# Reshaping an antibody against a Bacillales DUF2812 protein

The target is a DUF2812 domain-containing protein from Bacillales, possibly just one domain of it: MFKKRTDIKKVSKKFTNFEKEKKWLGEMLAEGWILKEYGSEDVEECQYIFRLASEEEKQNGVYKIDYRLFMKKRDLEDYQSLFEEAEWQPLAKDTSYMKHIFYTNSSEADRDIFSDKESYQGREKRRMKASLL

The starting binder is an antibody Fv: VH: QVQLVQSGAEVKKPGSSVKVSCKASGGTFSFLVISWVRQAPGQGLEWMGGILPIGGSTNYAQKFQGRVTITADESTSTAYMELSSLRSEDTAVYYCARLVVLPGFYFFFDIWGQGTMVTVSS VL: DIQMTQSPSTLSASVGDRVTITCRASQSISNALAWYQQKPGKAPKLLIYKASTLQSGVPSRFSGSGSGTEFTLTISSLQPDDFATYYCQQDEYYPLTFGGGTKVEIK

Predicted structure:
Amino acid sequence: MFKKRTDIKKVSKKFTNFEKEKKWLGEMLAEGWILKEYGSEDVEECQYIFRLASEEEKQNGVYKIDYRLFMKKRDLEDYQSLFEEAEWQPLAKDTSYMKHIFYTNSSEADRDIFSDKESYQGREKRRMKASLL
Amino acid sequence: QVQLVQSGAEVKKPGSSVKVSCKASGGTFSFLVISWVRQAPGQGLEWMGGILPIGGSTNYAQKFQGRVTITADESTSTAYMELSSLRSEDTAVYYCARLVVLPGFYFFFDIWGQGTMVTVSS
Amino acid sequence: DIQMTQSPSTLSASVGDRVTITCRASQSISNALAWYQQKPGKAPKLLIYKASTLQSGVPSRFSGSGSGTEFTLTISSLQPDDFATYYCQQDEYYPLTFGGGTKVEIK
């Protein structure tokens, strides 16, 4: 028999605007709930799992949300590695291939990673070029 | 219920371009992964590429890279496929289809447009 | 690119027959295979995904089996509505590729 947990919060919520989703995640963090993981089998409605945040996480934490479809597991792994190298922590479960949420509490995180269309297009070209080699 | 309705048939000359539209209804367009699959007369099916409208992420089959451009207009819930430098071999029915994306990297097409015949002749 | 080879290319059958169509992949695709039915002048219709999962609304006389490189689509008792061309499609590797098709004709 499982006890009701007070240190985990599960929320199902629908977003079609990632600025509203990012704002909502920030509001949850301000209330002491940091996103632990999320599932996105239906990109329209997402299951969010929160845990209690530390004071440092509440004070310095930010999220970044990106939507991309990956047809190859290696390309998703390379993409996540680029964010990790820029000091962003990926929060997706292994099965989320279109919605990508990252977290950081580091002042050194590259806030401009994948921030514009041309930056994304440049990375796509390099990825294509690397796969040919 | 998602429905995909495509633009009408086109007759084109070699060397020109064609742009086929695919209007979606009955779903949230921003999250419909719209793909394009063509079928030459009497032939099988060939995947060309697709788009996730939110964020504009595209994937193209290498065969068509450089000749195909897939775009989406969220304000009209319409995806487009433009194929340039047309040849007679490009004569085909062009379908748009919704790509289902499941956990474990499964990809298949559950909803199809009616198809658009593009004839390339000199 | 993964080559998908279907056999036979054409199959003649009568209503009530058990029909088996084979799809072979050039390398292992696990269970990442879908089956489609297409009638003349119509778009393809999804029948089966993940090798054996029946799409909602598809009659139970359709079934799929196999994994790795060998896959089958079976129609347990052929109906008049089932005379069509059938395509397999792999989704383990980029780009997504289709088999050449199997036309099921009336005998």

The site centers on the target's stretch from Tyr67 to Leu76, where hydrophobic Leu69 and Met71 sit among charged side chains. Nearby lie loops carrying Phe15, Thr16, Glu44, Tyr97 and Met98. Residues are numbered sequentially along each chain, not by an antibody convention.

All structures and effects here are computed by comparing predicted interfaces, and none is measured. Each variant is built on and judged against the incumbent, the best design so far.

## Heavy-chain V33I + P103L

Heavy-chain Val33, in CDR-H1, rests on the target's Leu69, and Pro103, in CDR-H3, on its Thr95. Does V33I + P103L strengthen, weaken or preserve predicted binding?

It weakens it greatly, by this estimate, and no reliable pose emerges. Isoleucine may crowd Leu69, or losing proline may loosen the loop, but the two cannot be separated.

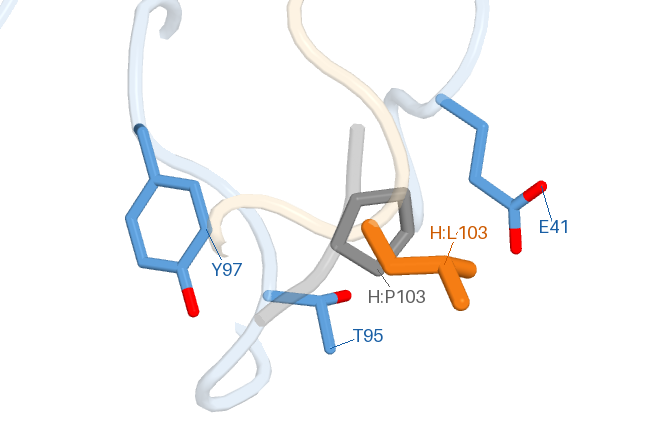
Heavy-chain P103L laid onto the earlier design's pose near Glu41, Thr95 and Tyr97, with the old side chain gray, the new one orange and target residues blue. Here and below, any dashes link polar atoms that lie close in one sampled model; the text counts only contacts that most of the models share.

## Heavy-chain F107L

Heavy-chain Phe107, in CDR-H3, lies against the target's Met71. What's the likely effect of F107L?

Likely a loss in binding. Leucine still reaches Met71 and heavy-chain Phe105 picks up the target's Phe70, but contacts with Thr16 and Leu69 slip, including a hydrogen bond from heavy-chain Asn59. The ring may brace its neighbors.

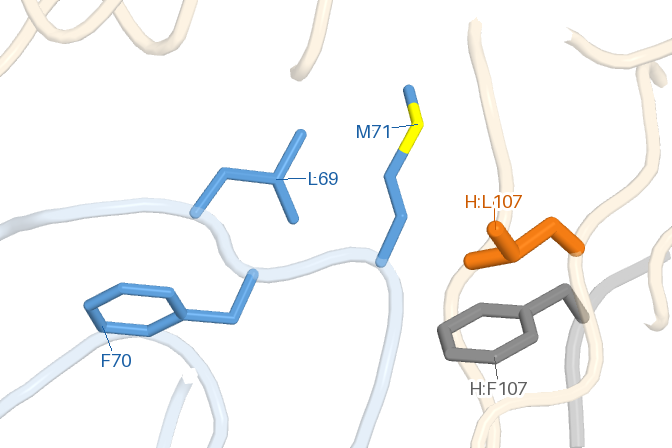
Heavy-chain F107L beside the target's Leu69, Phe70 and Met71.

## Heavy-chain F105I

Also in CDR-H3, Phe105 nestles among the target's Met71, Lys72, Lys73, Leu76 and Tyr97. If the binder carried F105I, would its predicted binding get stronger?

No, it would weaken instead. Isoleucine makes no lasting contact, and heavy-chain Ser57 loses its hydrogen bond to the target's Leu69 backbone, though heavy-chain Gln62 newly touches Leu132. A short, branched side chain probably cannot span this patch.

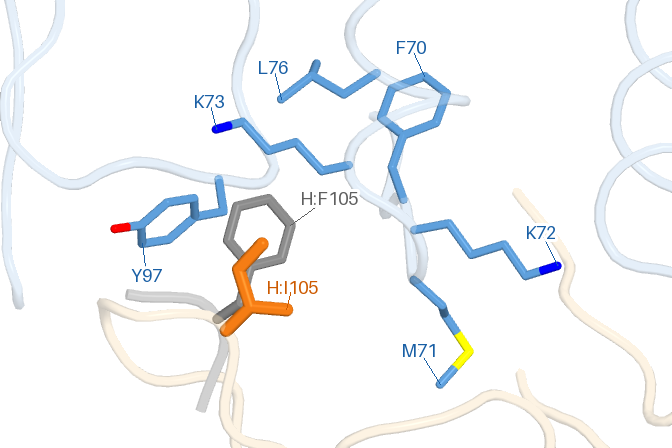
Heavy-chain F105I amid the target's Phe70, Met71, Lys72, Lys73, Leu76 and Tyr97.

## Heavy-chain N59S + light-chain Y94F

Heavy-chain Asn59, in CDR-H2, hydrogen-bonds to the target's Leu69 backbone and touches Met71. Light-chain Tyr94, in CDR-L3, meets Met71 and Lys72. Would N59S + Y94F be expected to raise or lower binding?

Lower it, most likely. Serine drops the hydrogen bond and only grazes Met71, while phenylalanine keeps Met71 but loses Lys72. Heavy-chain Trp47 and Ser57 lose their contacts too. Serine may be too short, although either replacement could be responsible.

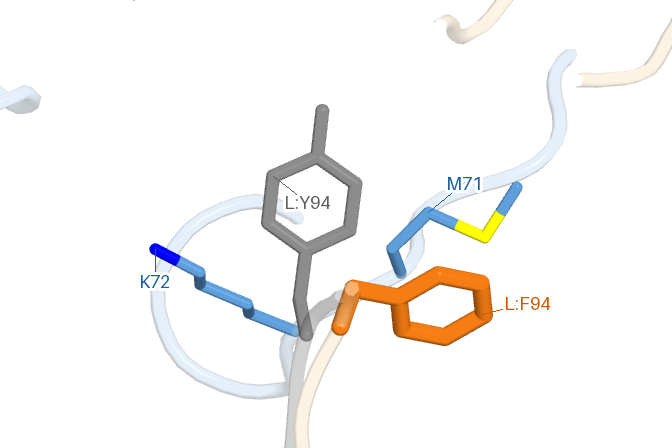
Light-chain Y94F beside the target's Met71 and Lys72.

## Heavy-chain G55W + F105Y

Heavy-chain Gly55, in CDR-H2, just brushes the target's Tyr67, while Phe105 occupies the patch around Leu76. What is the best estimate for G55W + F105Y: stronger, weaker or unchanged binding?

Much weaker, by this estimate, with no dependable pose. Glycine allows backbone turns that other residues resist, so tryptophan may distort the loop. Tyrosine's added hydroxyl could also be at fault.

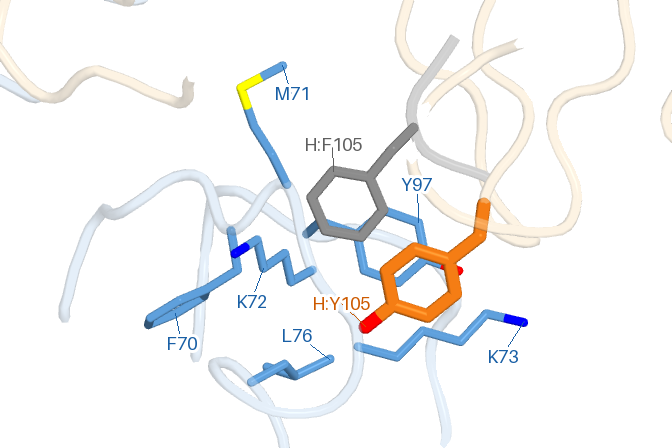
Heavy-chain F105Y amid the target's Phe70, Met71, Lys72, Lys73, Leu76 and Tyr97.

## Light-chain Y94S

Light-chain Tyr94 sets its ring against the target's Met71 and Lys72. What's the likely effect of Y94S?

Likely a gain in binding, and this variant becomes the incumbent. Serine keeps Lys72 and lets go of Met71, so the contacts alone don't explain the gain. Perhaps a small polar residue eases crowding beside the lysine.

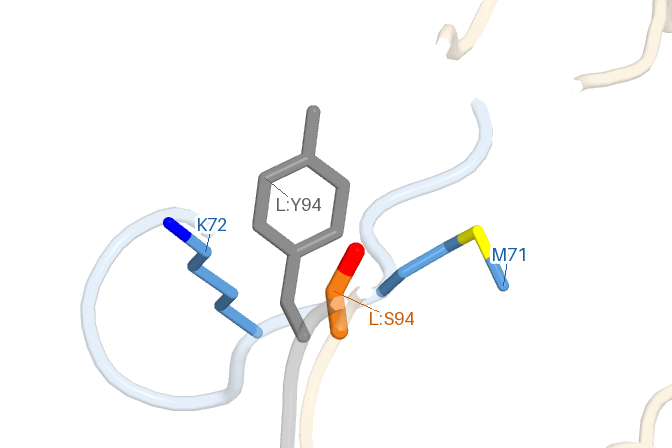
Light-chain Y94S beside the target's Met71 and Lys72.

## Heavy-chain I54L + G104R

Heavy-chain Ile54, in CDR-H2, leans on the target's Phe18 and Tyr67. In the incumbent, the backbone of heavy-chain Gly104 hydrogen-bonds to the target's Ser96. Would I54L + G104R make predicted binding stronger?

No, it would weaken. Leucine retains both aromatic partners, while arginine loses the hydrogen bond and hardly reaches the target's Asp94. CDR-H3 may need glycine's flexibility, but this pair cannot establish that.

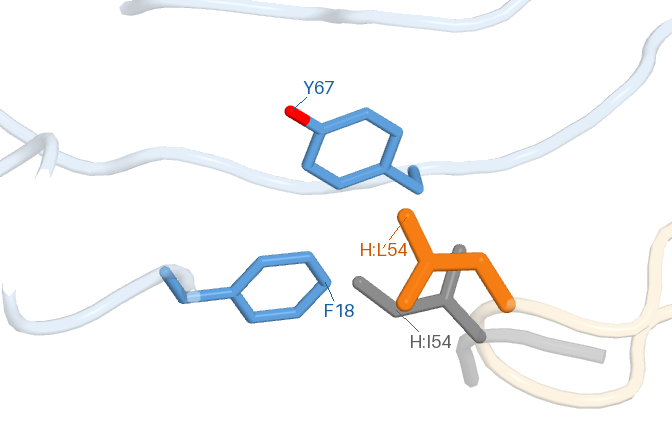
Heavy-chain I54L beside the target's Phe18 and Tyr67.

## Heavy-chain L52M

Heavy-chain Leu52, in CDR-H2, sits against the target's Tyr67, Arg68 and Met98. Relative to the incumbent, would L52M be expected to raise or lower binding?

Lower it, most likely. Methionine touches the same residues, so the contacts offer no explanation. Leucine's compact, less flexible shape may simply fit better.

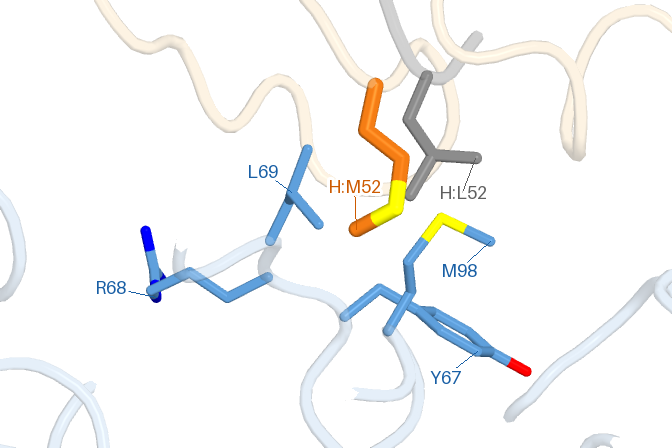
Heavy-chain L52M near the target's Tyr67, Arg68, Leu69 and Met98.

## Heavy-chain I54L

Heavy-chain Ile54 still rests on the target's Phe18 and Tyr67. Does I54L by itself strengthen, weaken or preserve predicted binding?

It weakens it, by this estimate, even without G104R. Leucine holds Tyr67 but this time misses Phe18. Since the residues are isomers, shape probably matters, with isoleucine's branch near the backbone better suited to the spot.

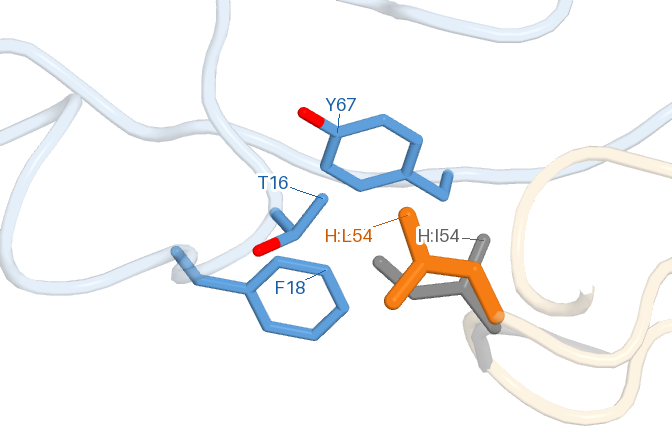
Heavy-chain I54L near the target's Thr16, Phe18 and Tyr67, with the old binder laid onto the new pose.

## Heavy-chain F31W + F105W

Heavy-chain Phe31, in CDR-H1, touches the target's Phe15, Thr16, Val43 and Tyr67. Heavy-chain Phe105 now meets Met71, Lys72, Lys73, Leu76 and Ser96, with a backbone hydrogen bond to the last. What's the likely effect of F31W + F105W?

Likely a large gain in binding. Both replacements join light-chain Y94S in the new incumbent.

Trp31 hydrogen-bonds to the Phe15 backbone, keeps Val43 and Tyr67, and reaches Met98 and Lys99. It leaves Thr16, which heavy-chain Ser30 and Ile54 take up. Trp105 trades Ser96 for Phe70, Thr95 and Tyr97, and its backbone now bonds to Tyr97.

The broader rings probably fill both patches more fully, and tryptophan offers a ring NH that phenylalanine lacks. Neither replacement is tried alone, so the credit belongs to the pair.

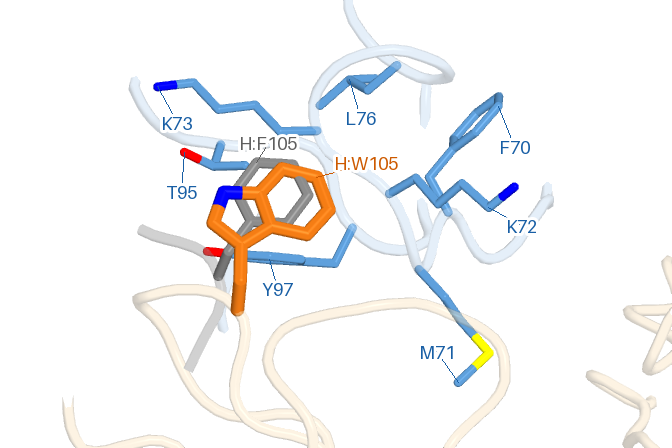
Heavy-chain F105W amid the target's Phe70, Met71, Lys72, Lys73, Leu76, Thr95 and Tyr97.

## Heavy-chain I54P

Heavy-chain Ile54 now bridges the target's Thr16 and Tyr67. If the binder carried I54P, would its predicted binding get stronger?

No, it would weaken sharply. Proline keeps only Tyr67. Its ring has less reach and constrains the backbone, which may bend CDR-H2 out of shape.

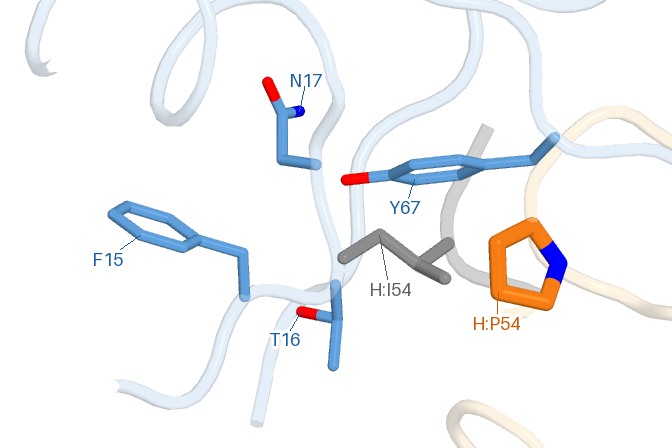
Heavy-chain I54P near the target's Phe15, Thr16, Asn17 and Tyr67.

## Heavy-chain G55Y + light-chain S94F

Heavy-chain Gly55 skims the target's Tyr67 and Lys117, and light-chain Ser94 touches its Lys72. Would G55Y + S94F be expected to raise or lower binding?

Lower it greatly, most likely, and the complex has no trustworthy pose. Either ring could be responsible. The result echoes the variant containing G55W, but it also restores bulk at light-chain 94, where serine outdoes tyrosine.

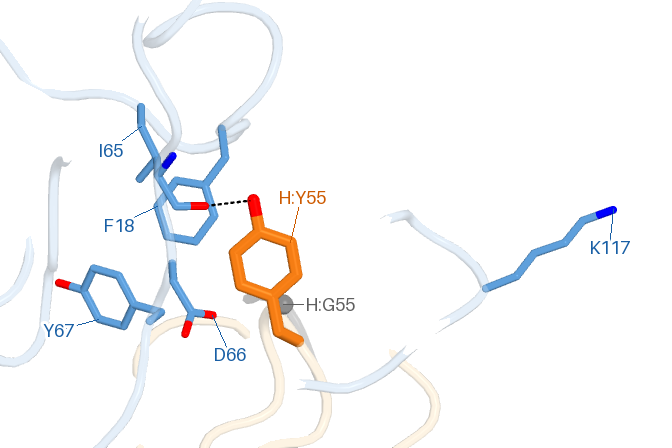
Heavy-chain G55Y near the target's Phe18, Ile65, Asp66, Tyr67 and Lys117.

## Heavy-chain L52E

Heavy-chain Leu52 remains tucked against the target's Tyr67, Arg68 and Met98. Does L52E strengthen, weaken or preserve predicted binding?

It weakens it severely, by this estimate, leaving no convincing pose. Glutamate could in principle pair with Arg68, but burying a charge beside Tyr67 and Met98 probably costs more than that would return.

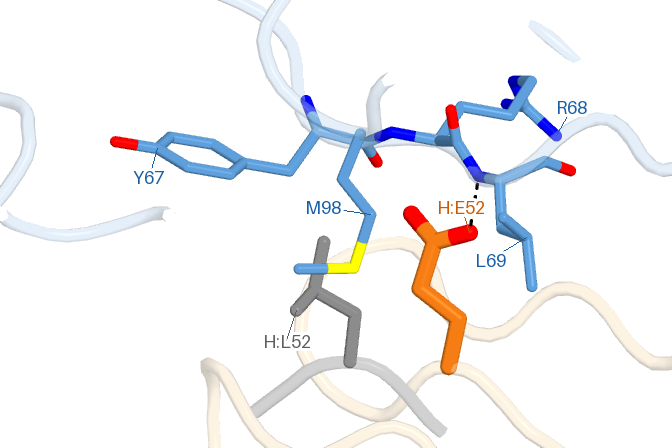
Heavy-chain L52E near the target's Tyr67, Arg68, Leu69 and Met98.

## Heavy-chain S30Y

Heavy-chain Ser30, in CDR-H1, sits against the target's Thr16. What's the likely effect of S30Y?

Likely a large loss in binding. Tyrosine makes only glancing contact with Thr16. That small change hardly explains so large a drop, though the ring may disturb the seating of neighboring Trp31.

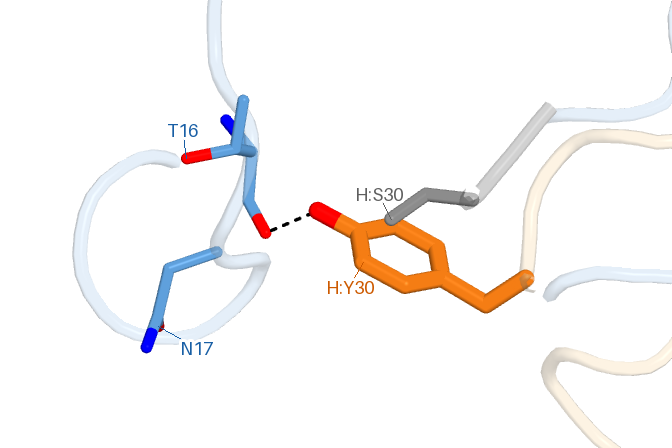
Heavy-chain S30Y beside the target's Thr16 and Asn17.

## The resulting design

The best design combines heavy-chain F31W + F105W with light-chain Y94S. It is predicted to bind far better than the start, and its modelled interface is well defined.

Its sequence is: VH: QVQLVQSGAEVKKPGSSVKVSCKASGGTFSWLVISWVRQAPGQGLEWMGGILPIGGSTNYAQKFQGRVTITADESTSTAYMELSSLRSEDTAVYYCARLVVLPGWYFFFDIWGQGTMVTVSS VL: DIQMTQSPSTLSASVGDRVTITCRASQSISNALAWYQQKPGKAPKLLIYKASTLQSGVPSRFSGSGSGTEFTLTISSLQPDDFATYYCQQDEYSPLTFGGGTKVEIK

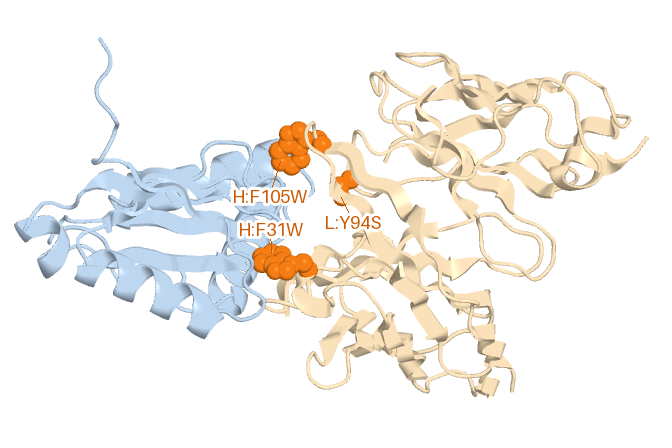
The whole final complex, with the target pale blue, the binder pale orange and side chains that differ from the start as orange spheres.

## What this target wants

The predictions favor tryptophans at heavy-chain 31 and 105, taken together. One lies against the target's Val43, Tyr67, Met98 and Lys99, and the other spans Phe70 to Lys73 along with Leu76 and Tyr97.

Between them, exact hydrophobic shape appears to count: heavy-chain Leu52 and Ile54 against the target's Tyr67, and Phe107 against Met71. Even conservative replacements there lower predicted binding. Heavy-chain Ser57 and Asn59 hydrogen-bond to the target's Leu69 backbone, and several weaker variants lose one or both bonds. Small serines are favored at heavy-chain 30, by Thr16, and light-chain 94, by Lys72.

The predictions argue against a negative charge at heavy-chain 52, proline at 54, a bulky ring at 30 and a short aliphatic residue at 105. Keeping heavy-chain Val33, Gly55, Asn59, Pro103 and Gly104 also looks prudent, though each is changed only alongside another replacement.